How can a binder cover exposed leucines while accommodating the charged and polar groups beside them? That is the problem at this site on the bacterial UPF0367 protein ssl1972, where a helix lies against strands bearing arginine and glutamate. The binder is a nanobody, examined here as a ranked series of variants. Nothing has been measured: every structure and outcome is a computed prediction.

Target sequence: MISIDLTLKYSPMPVSVQRKEKDGAEALYQTIVTAMQGDRPQVLELTCEKQTEKKVAIMSDQISAVIVSEKDGAASAGKVPGFAALGQIVNQG

Starting nanobody: QLQLVESGGGLVQAGGSMRLSCAASRNIEFFEMGWHRQAPGKQRELVAKIHLGTTYYADSVKGRFTISRDNTKNTVYLQMNSLKVEDTAVYYCAAHDYLTGPSYWGQGTQVTVSS

Numbering runs sequentially along each chain, with no antibody scheme. Each round alters the parent, meaning the best design so far. Target residues are always labelled as such, and all others belong to the binder.

Q: T100 in CDR3 rests against target E45 and T47, making a backbone hydrogen bond with the latter. Would you expect T100E to destabilise the complex?

A: Yes, it is likely destabilised severely. No reliable binding arrangement emerges, perhaps because the longer, acidic side chain is repelled by target E45.

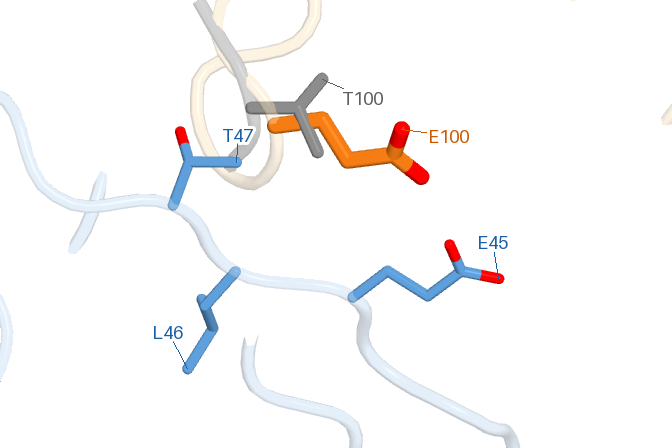
T100E beside target E45, L46 and T47, with the old side chain gray, the new one orange and target residues blue. These views use one predicted model apiece and draw its polar contacts as dashes; the text goes by what most predictions agree on, which may be fewer bonds.

Q: T100H offers target E45 and T47 an imidazole in place of threonine. Is this variant worth pursuing for binding?

A: No, it is predicted to bind far worse, and its placement is uncertain. Histidine is mostly neutral, so negative charge cannot be the only difficulty here.

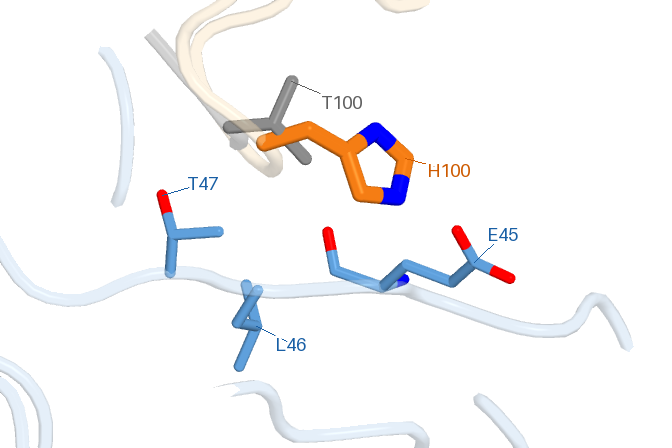
T100H with target E45, L46 and T47.

Q: T100F replaces the same threonine with a nonpolar ring. Rank it against the parent: which binds more strongly?

A: The parent, by a wide predicted margin. The variant has no dependable fit. These three chemically different replacements are all larger than threonine, suggesting that size matters.

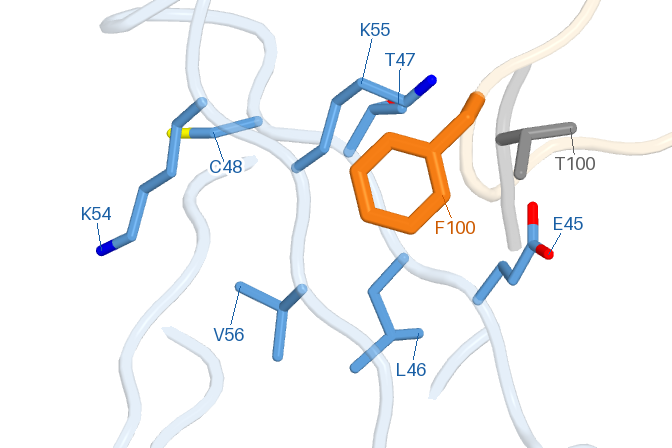
T100F overlaid on the parent's pose, near target E45, T47 and K55.

Q: G101 in CDR3 only grazes target T47. Would you expect G101E to destabilise the complex?

A: Yes, the complex is likely destabilised. E101 forms a salt bridge with target R19 but also lies against target E49. Repulsion between the acids may outweigh the attraction.

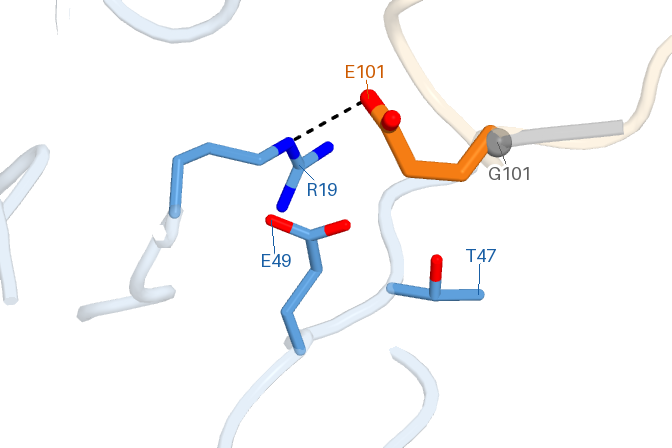
G101E among target R19, T47 and E49.

Q: Y98 in CDR3 touches target G24 and A27 on the helix and makes a backbone hydrogen bond with target R19. Is Y98W worth pursuing?

A: No, modelled binding is much worse, with no well-defined complex. The broader indole may not fit so close to the helix.

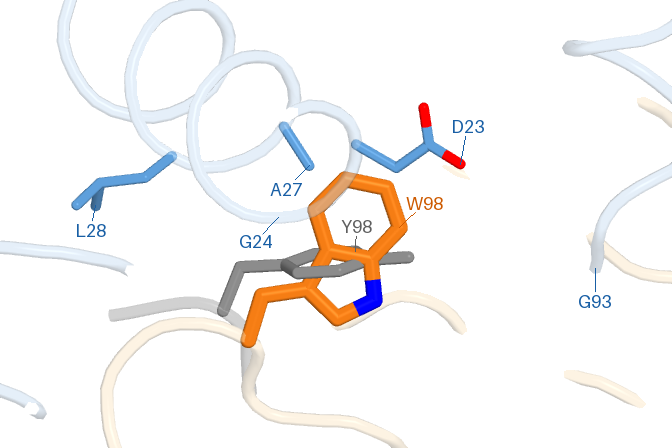
Y98W superimposed on the parent's pose, by target G24, A27 and L28.

Q: K49 in CDR2 has no lasting target contact. L99 in CDR3 nestles among target L28, T31 and L46, with backbone hydrogen bonds to target R19 and T47. Which binds more strongly, K49S+L99H or the parent?

A: The parent is predicted to be far stronger, and the variant cannot be placed reliably. A polar ring among leucines is a plausible cause, though K49S may contribute.

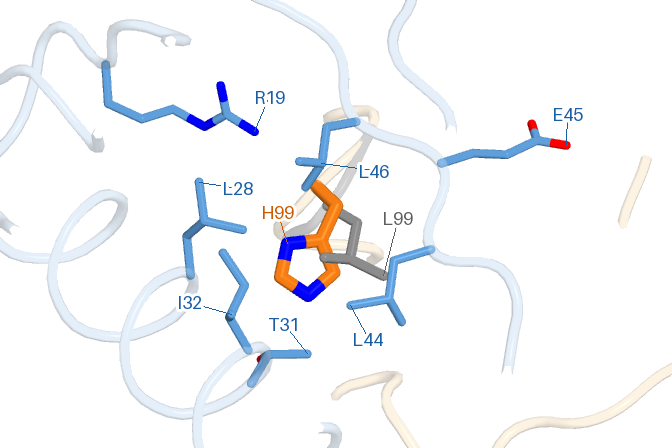
L99H laid onto the parent's pose, amid target L28, T31 and L46.

Q: G101L adds a branched hydrocarbon where glycine brushes target T47. Would you expect it to destabilise the complex?

A: No, the complex is likely stabilised, and this variant becomes the parent. The binder shifts, and L101 lies against target R19 and E49. Charged side chains have hydrocarbon stems, which leucine may cover without the repulsion that glutamate brings.

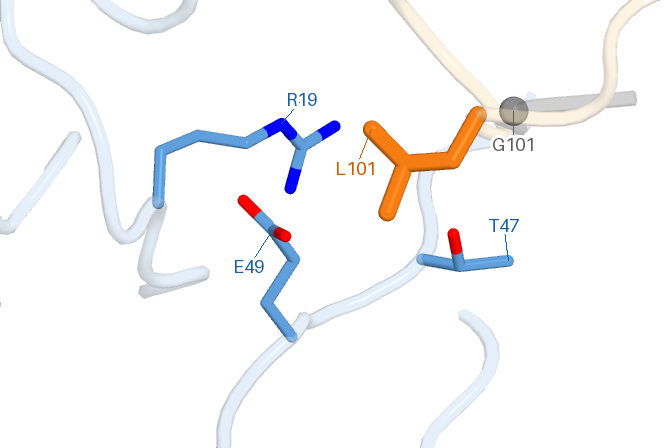
G101L with target R19, T47 and E49.

Q: F30 in CDR1 now contacts target T31, T34, A35 and Q42, while T54 in CDR2 has no regular partner on the target. Is F30E+T54I worth pursuing?

A: No, it is expected to bind much worse, and no clear orientation emerges. Pressing a carboxylate against an uncharged helix face probably costs hydration, but the two substitutions are not separated.

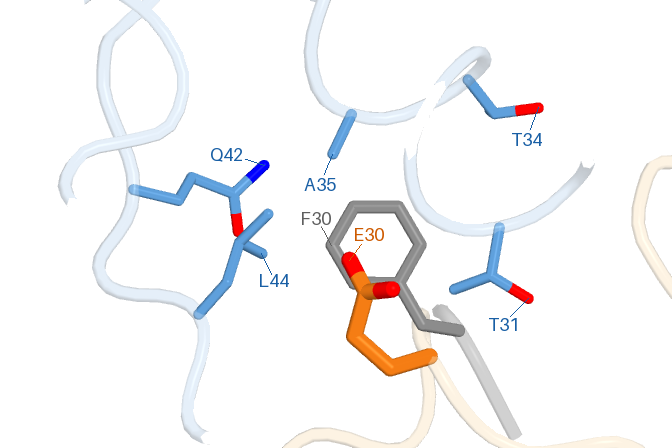
F30E overlaid on the parent's pose, facing target T31, T34, A35 and Q42.

Q: Y98L+L101G changes the ring beside target G24 and A27 and the leucine against target R19 and E49. Which binds more strongly, variant or parent?

A: The parent, by a large computed margin, while the variant's position is unresolved. Restoring glycine undoes the previous gain, and leucine may be a poor substitute for a flat ring at position 98.

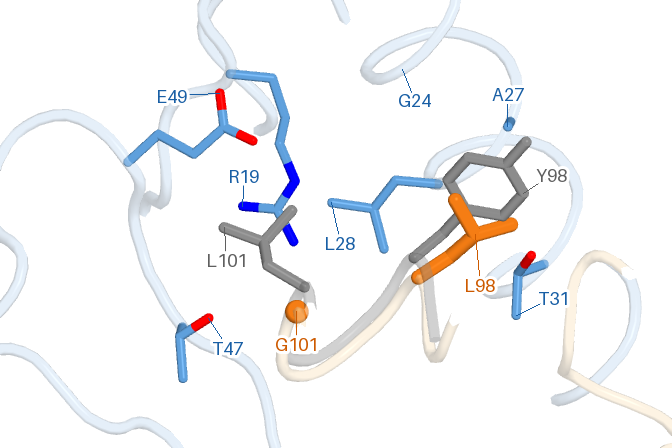
Y98L+L101G with target R19, G24, A27 and E49.

Q: F30 spans target T31, T34, A35 and Q42, and T100 leans on target E45 and T47. Would you expect F30L+T100S to destabilise the complex?

A: No, it is likely stabilised, and both substitutions carry forward. L30 touches target T31 and T34, S100 keeps the backbone hydrogen bond with target T47, and L99 now reaches target L44. Smaller side chains may let the loops settle closer, though neither substitution can take sole credit.

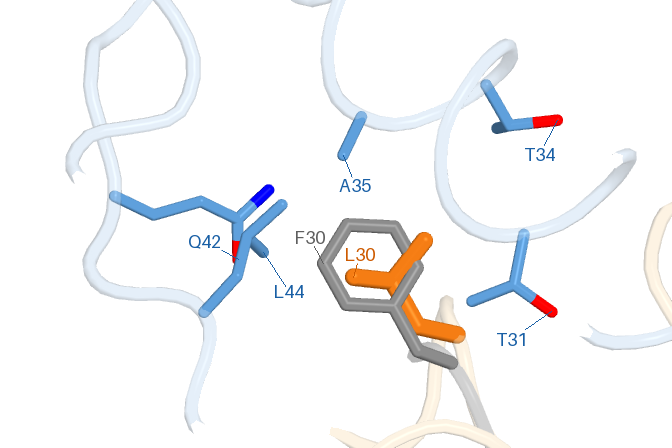
F30L near target T31, T34, A35 and L44.

Q: Y98 meets target G24 and A27, while S100 makes its backbone hydrogen bond with target T47. Is Y98F+S100Y worth pursuing?

A: No, predicted binding is worse. F98 retains target R19 and A27 but loses target G24. Y100 keeps the backbone bond, touches target E45 and T47, and hydrogen bonds to target K55. The missing hydroxyl at 98 or the bulk at 100 may outweigh these added contacts.

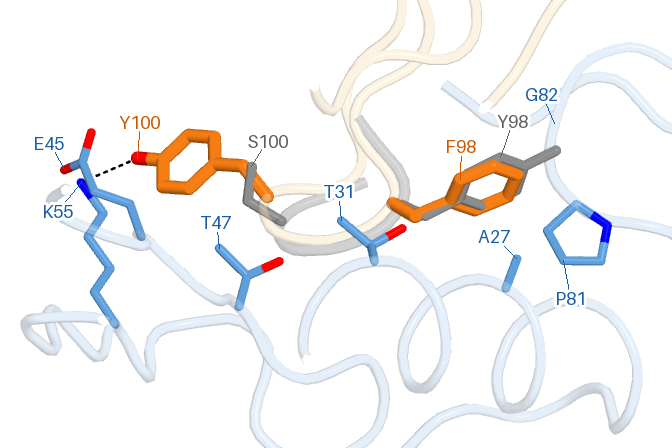
Y98F+S100Y with the parent laid onto the new pose, near target A27, E45, T47 and K55.

Q: L99 now sits among target L28, T31, L44 and L46. Rank L99N against the parent: which binds more strongly?

A: The parent is expected to bind far more strongly, and the variant finds no convincing fit. Asparagine is near leucine in size, so its polar amide probably conflicts with the oily surroundings.

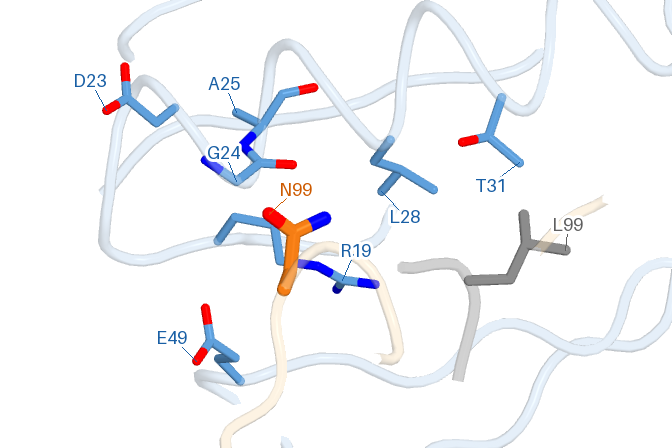
L99N superimposed on the parent's pose, with target R19, L28 and T31.

Q: H51 in CDR2 touches target A27 and hydrogen bonds to target T31, while L101 covers target R19 and E49. Would you expect H51F+L101D to destabilise the complex?

A: Yes, it is likely destabilised greatly, leaving its geometry uncertain. Phenylalanine cannot supply histidine's hydrogen bond, and aspartate would bring an acid near target E49. Either or both could be responsible.

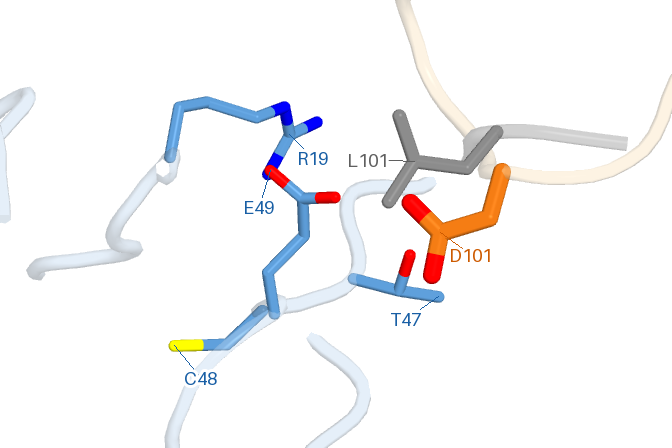
L101D laid onto the parent's pose, beside target R19, T47 and E49.

Q: L30 rests on target T31 and T34. Is the isomeric substitution L30I worth pursuing?

A: No, it is predicted to bind far worse. I30 keeps target T31 but trades target T34 for A35. Branching nearer the backbone may matter, although this small contact change hardly explains so large a loss.

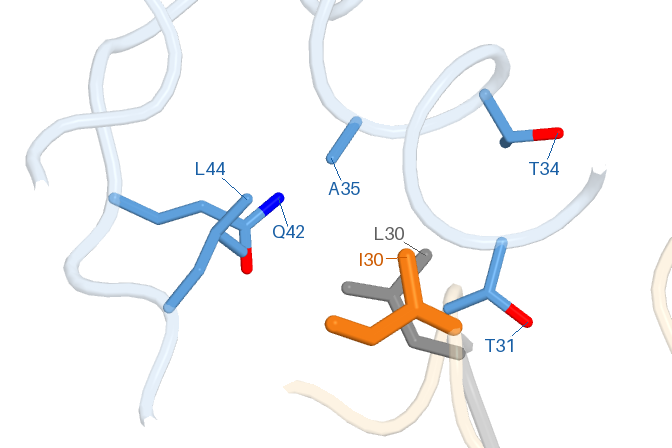
L30I against target T31, T34 and A35.

Q: L52 in CDR2 lies on target Q30 and T34. Rank L52I against the parent: which binds more strongly?

A: Neither; they look equivalent in the prediction, so the parent stays. I52 touches only target T34, suggesting that the contact with target Q30 adds little.

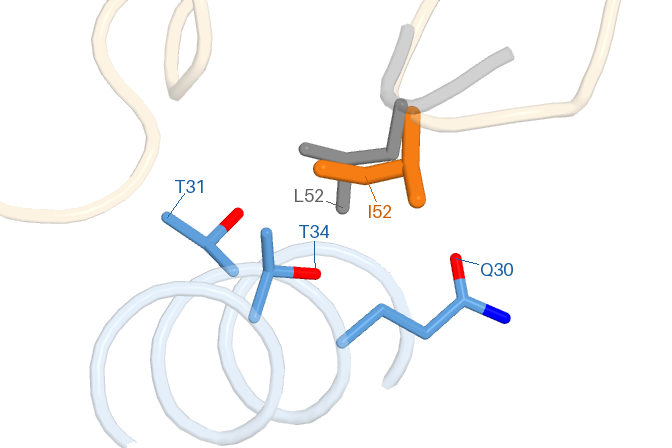
L52I alongside target Q30, T31 and T34.

Q: Y98 flanks target G24 and A27, L99 occupies the target's leucine cluster, and both make backbone hydrogen bonds with target R19. Would you expect Y98R+L99G to destabilise the complex?

A: Yes, severe destabilisation is predicted, with no trustworthy placement. Glycine removes a hydrophobic side chain, and arginine could be repelled by target R19, but their shares are unknown.

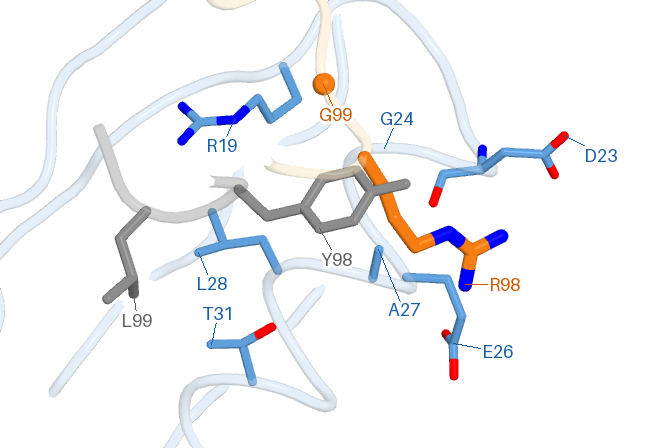
Y98R+L99G overlaid on the parent's pose, near target R19, G24, A27 and L28.

Q: P102 in CDR3 makes no persistent contact with the target. Is P102G worth pursuing?

A: Yes, it is predicted to bind better and becomes the parent. G102 also lacks a consistent partner, but Y98 gains contact with target L28. Removing proline's backbone constraint may let the loop adjust.

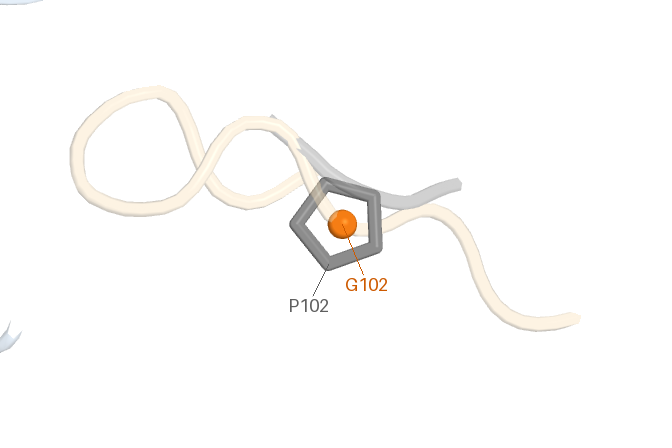
P102G, with no target residue near enough to be drawn.

Q: S100 now makes backbone hydrogen bonds with target E45 and T47. Rank S100H against the parent: which binds more strongly?

A: The parent is predicted to be stronger. H100 keeps both bonds and leans on target T47, but Y98 loses target L28. Extra bulk here may disturb the seating of the loop.

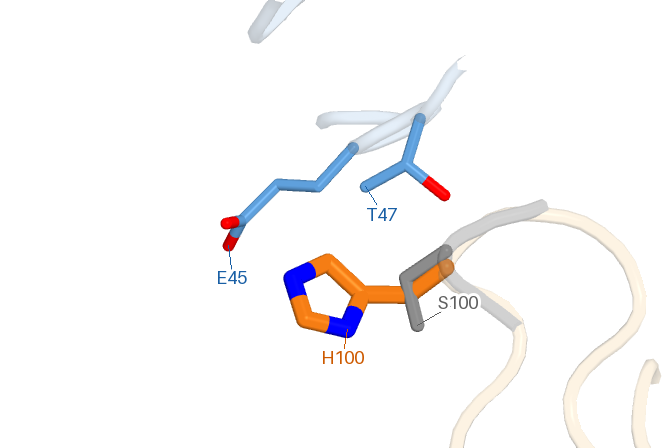
S100H next to target E45 and T47.

The best design overall is F30L+T100S+G101L+P102G, which has a confidently modelled interface and is predicted to bind far better than the start.

Final nanobody: QLQLVESGGGLVQAGGSMRLSCAASRNIELFEMGWHRQAPGKQRELVAKIHLGTTYYADSVKGRFTISRDNTKNTVYLQMNSLKVEDTAVYYCAAHDYLSLGSYWGQGTQVTVSS

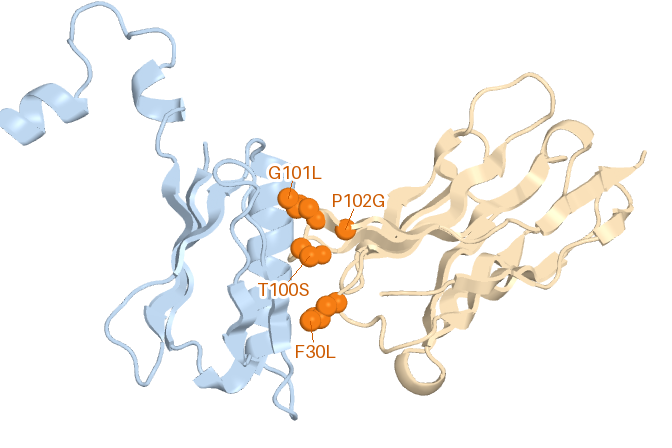
The final complex, with the target pale blue, the binder pale orange and side chains that differ from the start shown as orange spheres.

The predictions favor an interface centred on CDR3. Leucine at 99 covers target L28, L44 and L46, tyrosine at 98 lies along the helix, and backbone hydrogen bonds tie the loop to target R19, E45 and T47. A small residue such as serine suits 100, leucine at 101 spans target R19 and E49, and glycine is preferred to proline at 102. Along the target helix, the favored design has leucine at 30, histidine at 51 for the hydrogen bond to target T31, and leucine or isoleucine at 52.

The predictions argue against polar residues at 99, bulk at 100, acids at 100 or 101, tryptophan at 98 and isoleucine at 30. Other replacements at 98, glutamate at 30 and phenylalanine at 51 also look unpromising, though they appear only in paired substitutions.